A lysine in a glycine-rich loop is the landmark of this site on uridine kinase from Eubacteriales. The binder is a 65-residue minibinder, and each round tests substitutions on the baseline, the best design so far. All structures and outcomes here come from computation, not from measured binding.

Target sequence: MHLISPEELASAIADRLARQPAVLVALDGRCGSGKTTLAAQLAERFPQSITVHTDDFYLPPSRRVTGWESIPCANMDIRRLRDEVVAPARAGQAFSYQAYSCREGAYLPPRPLGPAPLVIVEGSYSHHPSLAPYYDIRIFVTCSPDEQARRLRRREGERYSNFVERWIPLEEGYFVEYGIEEKADFEIVTD

Starting binder: MEKKRIVLNLTEERSDLLAGDDEEMMLAEYGPEFLEELTPEQRELYEFYRAVRRGDPDALARFFR

The two are predicted to dock like this:
């Protein structure tokens, strides 16, 4: 069985594209649930779309507040994501941004993009309240706790305990604080 | 609008590719030494993720088919 975008989700996006010149879609959800894979499937279905990944918007370590490891969203440059991508994409405009690469420890050269009829924003914190009003469709990707544990344990081995102790509680706190899951237009369960 | 819940049935063989979407978070937490500790299987997961992030149109075909 291949993972593909459900027909209902693709139809909802296509219906919006038929009614407006620019459509903005965001995928948020649980780590290990497959947000990035679903985004790739949507991009394949809509080849004129542009995908932006929130992983390009981590703050450099030198710009993170003390204790960021315990504060939801504190390691993400939400304001830059809003101003350089989400707002101009909502307006149907071309935009440009510099990804921050944790691997290289540096901002990469500017990436000019768009305009495009469909822009997909994928990644953790993409439904943050300062971003959410811009989206036409909010997608929440999740799986059961048992499936999440299986996937993360297999991927991380000994590091899995850190997910249980830190990252999963932090992520769930974000979802509860802002009602991320309940406010989404679609919930995709990847069990 | 009413929330729609959609369930995907995945084969066990490839459901682990769904977990590969956290590389930047892992680098932020563990530093670049994290990459040196990956098993071949773990490396495949992160290679798929990187292919998707760079916009590789063949990522799904190479890693799911």
């Amino acid at each position: 069985m291949h993972l593909i975008s459900p027909e209902e989700l693709a139809s909802a996006i296509a219906d919006r594209l038929a009614r407006q010149p620019a459509v903005l879609v965001a995928l948020d959800g649980r780590c290990g649930s497959g947000k990035t894979t679903l985004a790739a499937q949507l991009a394949e279905r809509f080849p004129q779309s542009i995908t932006v990944h929130t992983d390009d918007f981590y703050l450099p370590p030198s710009r993170r507040v003390t204790g960021w490891e315990s504060i939801p969203c504190a390691n993400m440059d939400i304001r830059r994501l809003r101003d350089e991508v989400v707002a101009p994409a909502r307006a149907g405009q071309a935009f440009s941004y510099q990804a921050y690469s944790c691997r290289e420890g540096a901002y990469l050269p500017p990436r000019p993009l768009g305009p495009a009829p469909l822009v997909i924003v994928e990644g953790s914190y993409s439904h943050h309240p300062s971003l959410a009003p811009y989206y036409d469709i909010r997608i929440f990707v999740t799986c059961s706790p048992d499936e999440q544990a299986r996937r993360l344990r297999r991927r991380e081995g000994e590091r899995y305990s850190n997910f249980v102790e830190r990252w999963i509680p932090l992520e769930e706190g974000y979802f509860v604080e802002y009602g991320i899951e309940e406010k989404a237009d679609f919930e995709i369960v990847t069990d | 609008m009413e929330k729609k819940r959609i369930v995907l049935n995945l084969t066990e063989e490839r459901s682990d590719l769904l977990a590969g979407d956290d590389e930047e978070m892992m680098l932020a937490e563990y530093g670049p030494e994290f990459l040196e500790e990956l098993t071949p299987e773990q490396r495949e997961l992160y290679e798929f993720y990187r292919a998707v992030r760079r916009g590789d149109p063949d990522a799904l075909a190479r890693f799911f088919r």

## Round 1: R5Y and A19S

The R5Y/A19S variant is predicted to engage the target less strongly than the starting design. The binder's strand trades a charge for an aromatic ring, and helix 1 gains a hydroxyl. Neither design can be placed reliably on the target, so contacts cannot explain the drop.

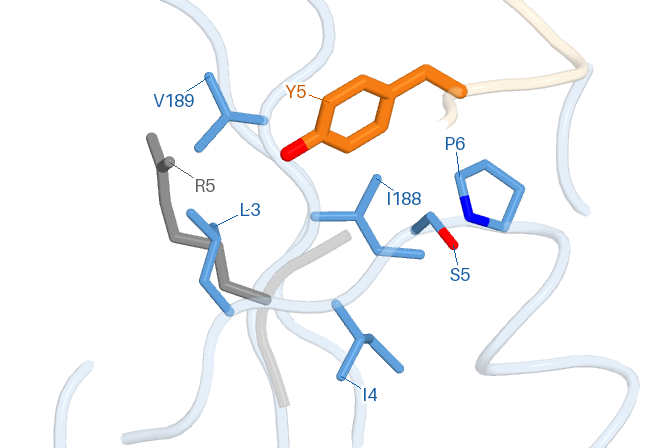
R5Y near target Ile4, Ile188 and Val189, with the old binder superposed on the new pose, the old side chain gray, the new one orange and target residues blue. In every panel, a dashed line is a polar contact in that particular model; the text goes by what most predictions agree on, which may be fewer bonds.

## Round 2: M1N and E41D

With M1N and E41D engineered in, the target is expected to find the binder an essentially unchanged partner. The binder's N-terminal residue becomes polar and a helix 4 acid shortens. Docking remains uncertain, and the starting design stays the baseline.

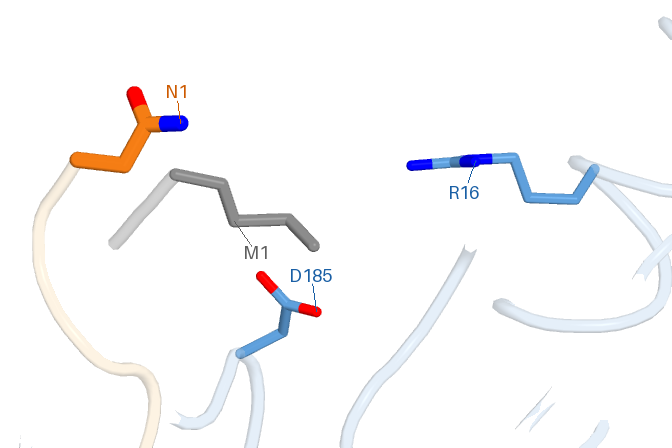
M1N, shown with target Arg16 and Asp185.

## Round 3: E41I and R50Q

For E41I with R50Q, the prediction is poorer binding. Both remove charges from the binder's helix 4, but with no dependable pose I cannot assign a cause.

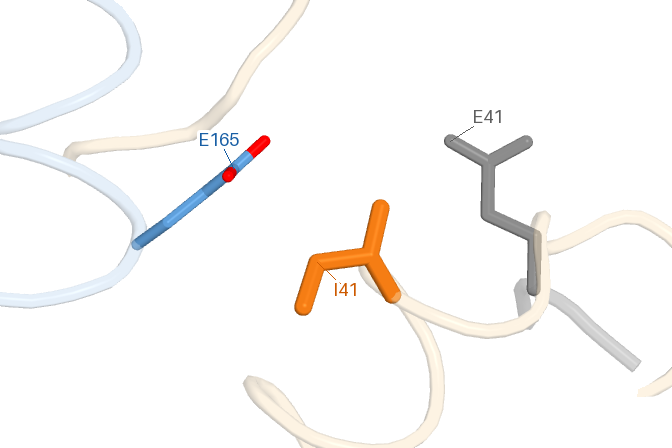
E41I with target Glu165, the old binder superposed on the new pose.

## Round 4: S15L and E24K

Introducing S15L and E24K lowers the predicted affinity. The binder's helix 1 gains a hydrophobic side chain and a charge reverses in helix 2, again without a trustworthy complex to interpret.

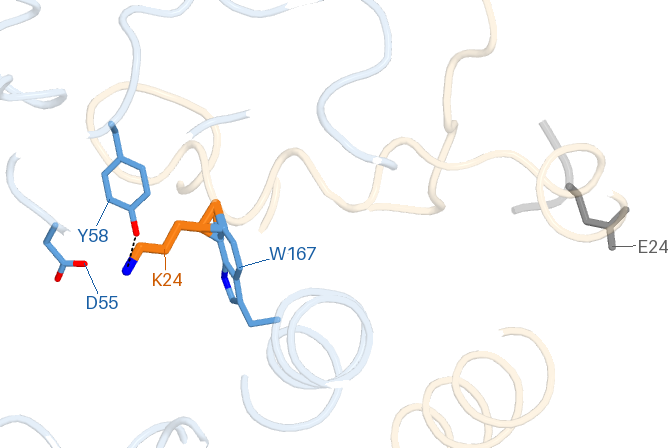
E24K with target Asp55, Tyr58 and Trp167, the old binder superposed on the new pose.

## Round 5: F34Y and R54D

The sequence containing F34Y and R54D is modelled to bind far more tightly, and becomes the baseline. There is now a credible pose. In helix 3, binder Tyr34 lies against target Arg159 and hydrogen-bonds to target Glu156, which a phenylalanine side chain cannot do. Binder Asp54, in helix 4, makes no lasting contact. The hydroxyl is the tempting explanation, although the charge reversal could help indirectly.

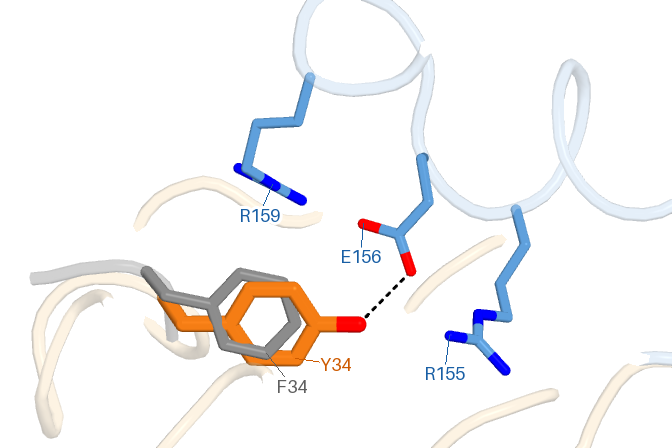
F34Y with target Arg155, Glu156 and Arg159.

## Round 6: K3Y and Q42W

The K3Y/Q42W variant is predicted to engage the target far less strongly than the baseline. Lys3, in the binder's opening loop, salt-bridges to target Glu187 and hydrogen-bonds to the Glu181 backbone; tyrosine finds no steady partner. Binder Gln42, in helix 4, hydrogen-bonds to the backbone of target Arg154 and Arg155, whereas tryptophan only rests against Arg155. The pose shifts, and binder Lys4 loses its backbone pairing with the target. These polar links probably hold the binder in register.

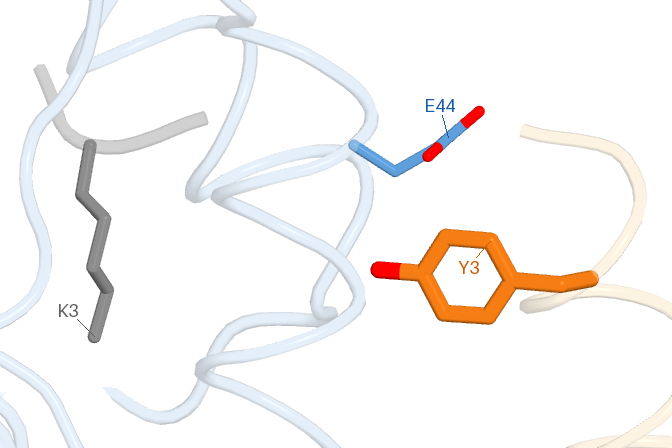
K3Y with target Glu44, the old binder superposed on the new pose.

## Round 7: E29Q and Y34F

Given E29Q and Y34F, the binder is expected to be a much looser partner. Its helix 2 Glu29 salt-bridges to target Arg166 and hydrogen-bonds to Asn162 and Trp167; glutamine merely grazes Arg166 and Trp167. Binder Phe34 still meets target Arg159 but loses the bond to Glu156. That fits a useful tyrosine hydroxyl, though either substitution could be responsible.

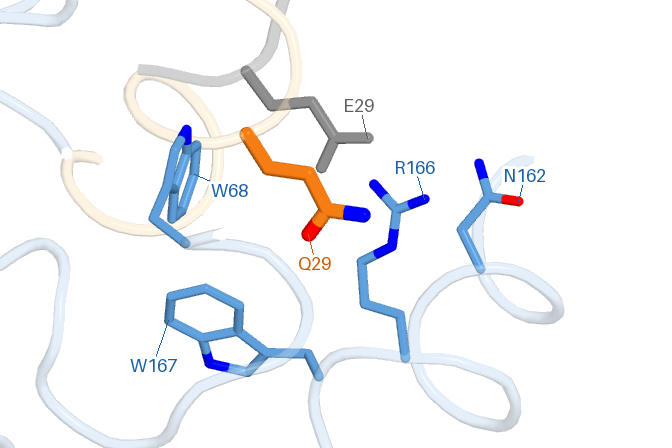
E29Q with target Trp68, Asn162, Arg166 and Trp167.

## Round 8: E24K and P32A

For E24K with P32A, the computed result is much worse binding. In the baseline, binder Glu24 sits against target Asp55, Tyr58 and Cys102, hydrogen-bonding to the Cys102 backbone, while binder Pro32 in helix 3 just brushes target Arg103. The variant has no reliable placement. Lysine may disrupt that patch, or losing proline may alter the binder's local shape.

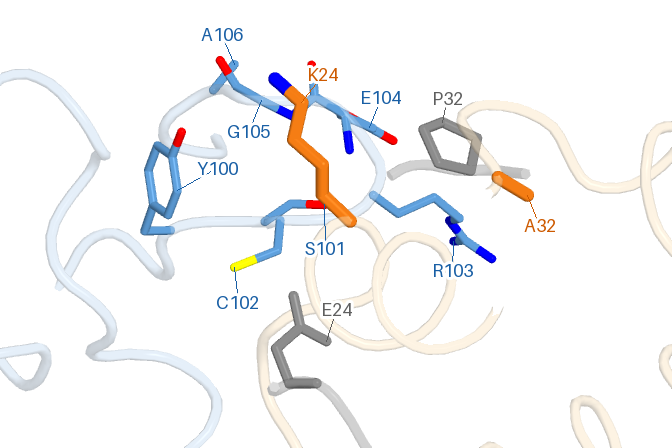
E24K and P32A near target Cys102 and Arg103, the variant superposed on the earlier pose.

## Round 9: M26L and Y30D

Introducing M26L and Y30D into helix 2 sharply lowers the predicted affinity. Binder Met26 lies against target Glu156, Arg159 and Phe163; leucine exchanges Arg159 for Asn162. Binder Tyr30 packs against target Arg159 and hydrogen-bonds to Asn162, while aspartate offers only a salt bridge to Arg159. A charge pair apparently cannot make up for the altered packing and lost hydrogen bond.

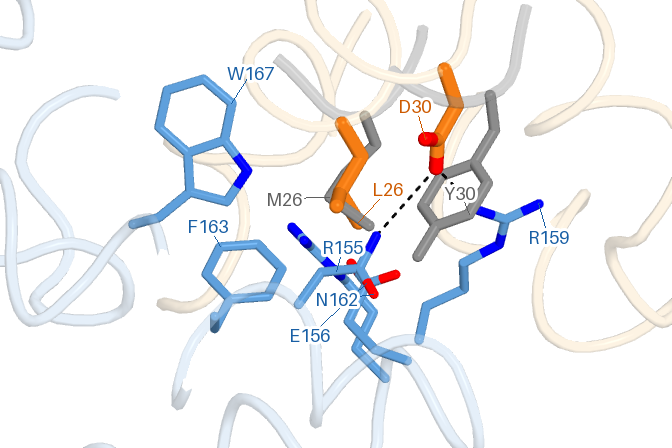
M26L and Y30D with target Glu156, Arg159, Asn162 and Phe163.

## Round 10: E24D and F48M

The sequence containing E24D and F48M is modelled to bind more loosely. The shorter binder Asp24 loses target Tyr58 and Cys102 and sits close to the like-charged Asp55. In helix 4, binder Phe48 covers target Thr37, but methionine makes no persistent contact. Repulsion and lost packing are both plausible costs.

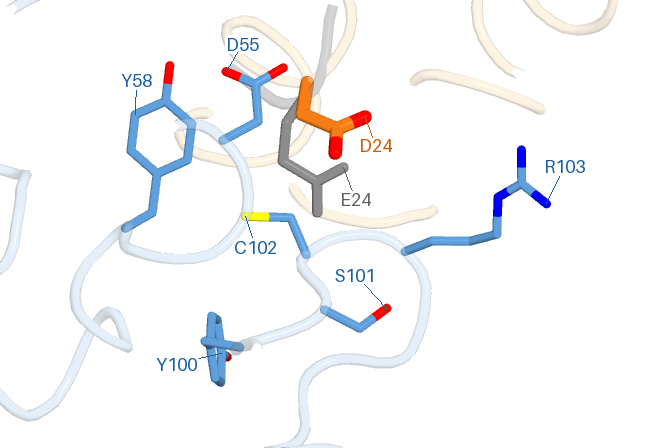
E24D with target Asp55, Tyr58 and Cys102.

## Round 11: L27K and Q42F

The L27K/Q42F variant is predicted to engage the target far more weakly, and no longer docks convincingly. Binder Leu27, in helix 2, lies against target Cys102 and Arg103, where lysine would bring positive charges together. Phenylalanine at binder position 42, like tryptophan earlier, cannot supply glutamine's hydrogen bonds to the target backbone. Neither aromatic is tested alone, so their cost remains an inference.

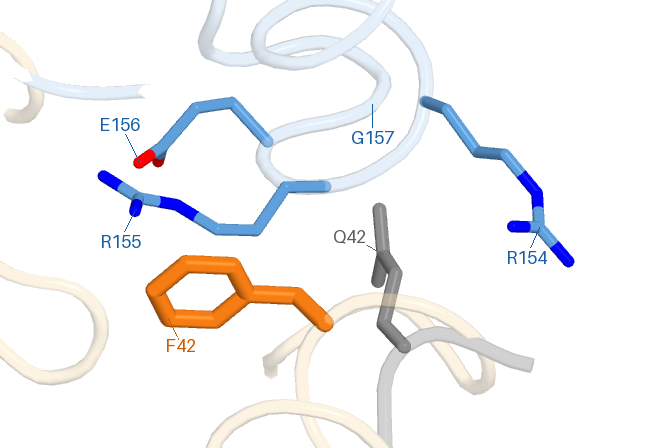
Q42F with target Arg154, Arg155, Glu156 and Gly157.

## Round 12: V52A and D58E

With V52A and D58E, the target is expected to find the binder a tighter partner, and both carry forward. Binder Val52, in helix 4, presses on target Thr36 and Ala40; alanine only skims Thr37 and Ala40. Binder position 58, in helix 5, has no stable contact with either acid.

Elsewhere, the binder's N-terminus gains contacts with target Met1 and His2, including backbone pairing, while some packing on Glu187, Val189 and Arg159 goes. A smaller residue may let the binder settle differently, but the local contacts do not explain the gain.

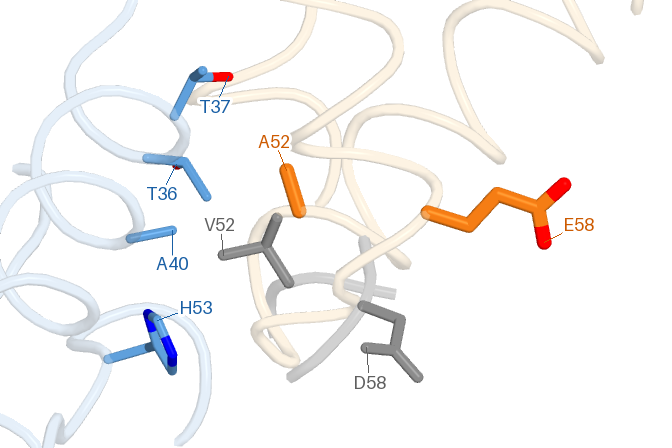
V52A and D58E with target Thr36, Thr37, Ala40 and His53.

## Round 13: V7T and L60H

For V7T with L60H, the prediction is much poorer binding than the new baseline. On the binder's strand, Val7 lightly touches target Leu3 and Val189, and threonine packs against Val189. In helix 5, binder Leu60 rests on target Ala40, whereas histidine meets Glu44. The backbone bond between binder Lys3 and target His2 also disappears. Both substitutions add polarity, perhaps unsuitable beside these nonpolar partners.

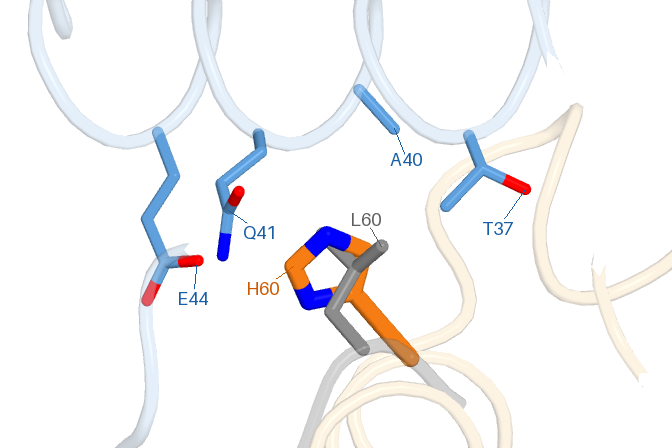
L60H with target Thr37, Ala40, Gln41 and Glu44.

## Round 14: D21N and E24I

Introducing D21N and E24I greatly reduces the computed affinity. From a binder loop, Asp21 reaches into the target's glycine-rich loop, hydrogen-bonding to the Gly34 and Lys35 backbone and salt-bridging to Lys35, the landmark lysine. Backbone amides beside a lysine make a natural anion pocket, and neutral asparagine instead bonds to target Thr36. Binder Ile24 also loses the glutamate's contact with target Asp55, so I cannot blame position 21 alone.

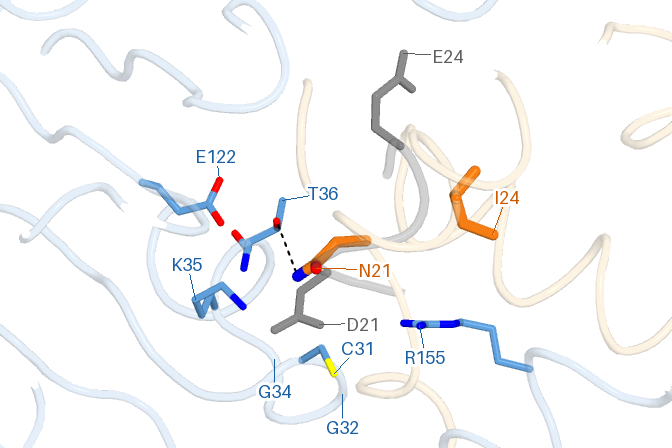
D21N and E24I with target Gly32, Gly34, Lys35 and Thr36.

## Round 15: R14Q and E29V

The sequence containing R14Q and E29V is modelled to bind more tightly, and both are kept. Binder position 14, in helix 1, has no steady partner before or after. Binder Val29 retains packing against target Trp167 but gives up the Arg166 salt bridge. Meanwhile, binder Asp22 gains a salt bridge to target Arg155, and binder Met25 meets target Tyr58. The Arg166 bridge thus seems dispensable here, which points toward Y34F as a cause in round 7, although the backgrounds differ.

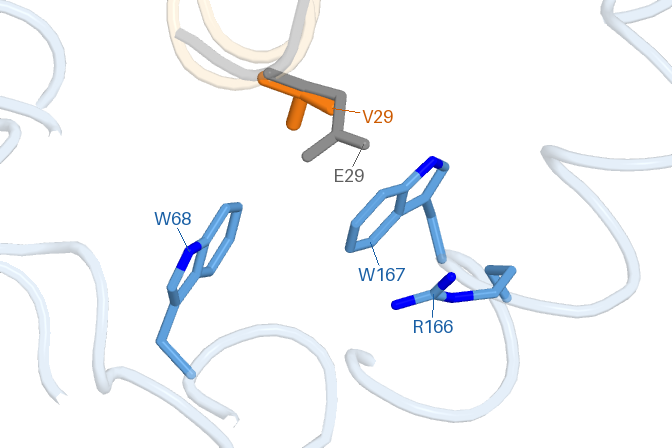
E29V with target Trp68, Arg166 and Trp167.

## What the target wants

The best design carries R14Q, E29V, F34Y, V52A, R54D and D58E. It has a confidently modelled interface and is predicted to bind far better than the start.

Final binder: MEKKRIVLNLTEEQSDLLAGDDEEMMLAVYGPEYLEELTPEQRELYEFYRAARDGDPEALARFFR

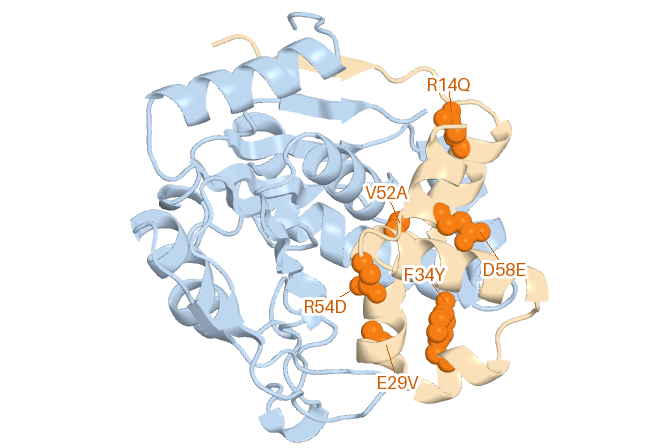
The final complex, with the target pale blue, the binder pale orange and side chains that differ from the start as orange spheres.

Because substitutions come in pairs, individual preferences are inferred. The predictions favor a binder strand, around Lys4 to Ile6, paired with the target's terminal segments, with Lys3 beside target Glu187. They favor an acid at binder position 21 in the glycine-rich loop, where neighboring Asp22 holds the salt bridge to target Lys35 in the final model.

Along the target's Arg154 to Phe163 stretch, they favor packing combined with hydrogen bonding, supplied by binder Met26, Tyr30, Tyr34 and Gln42. Nonpolar side chains suit binder positions 7, 27, 48 and 60, while valine suffices at 29 and alanine at 52.

The predictions argue against aromatics at binder positions 3 and 42, neutralizing Asp21, removing the Tyr34 hydroxyl, trading Tyr30 for a charge, or replacing Glu24, where every alternative tried belongs to a poorer design.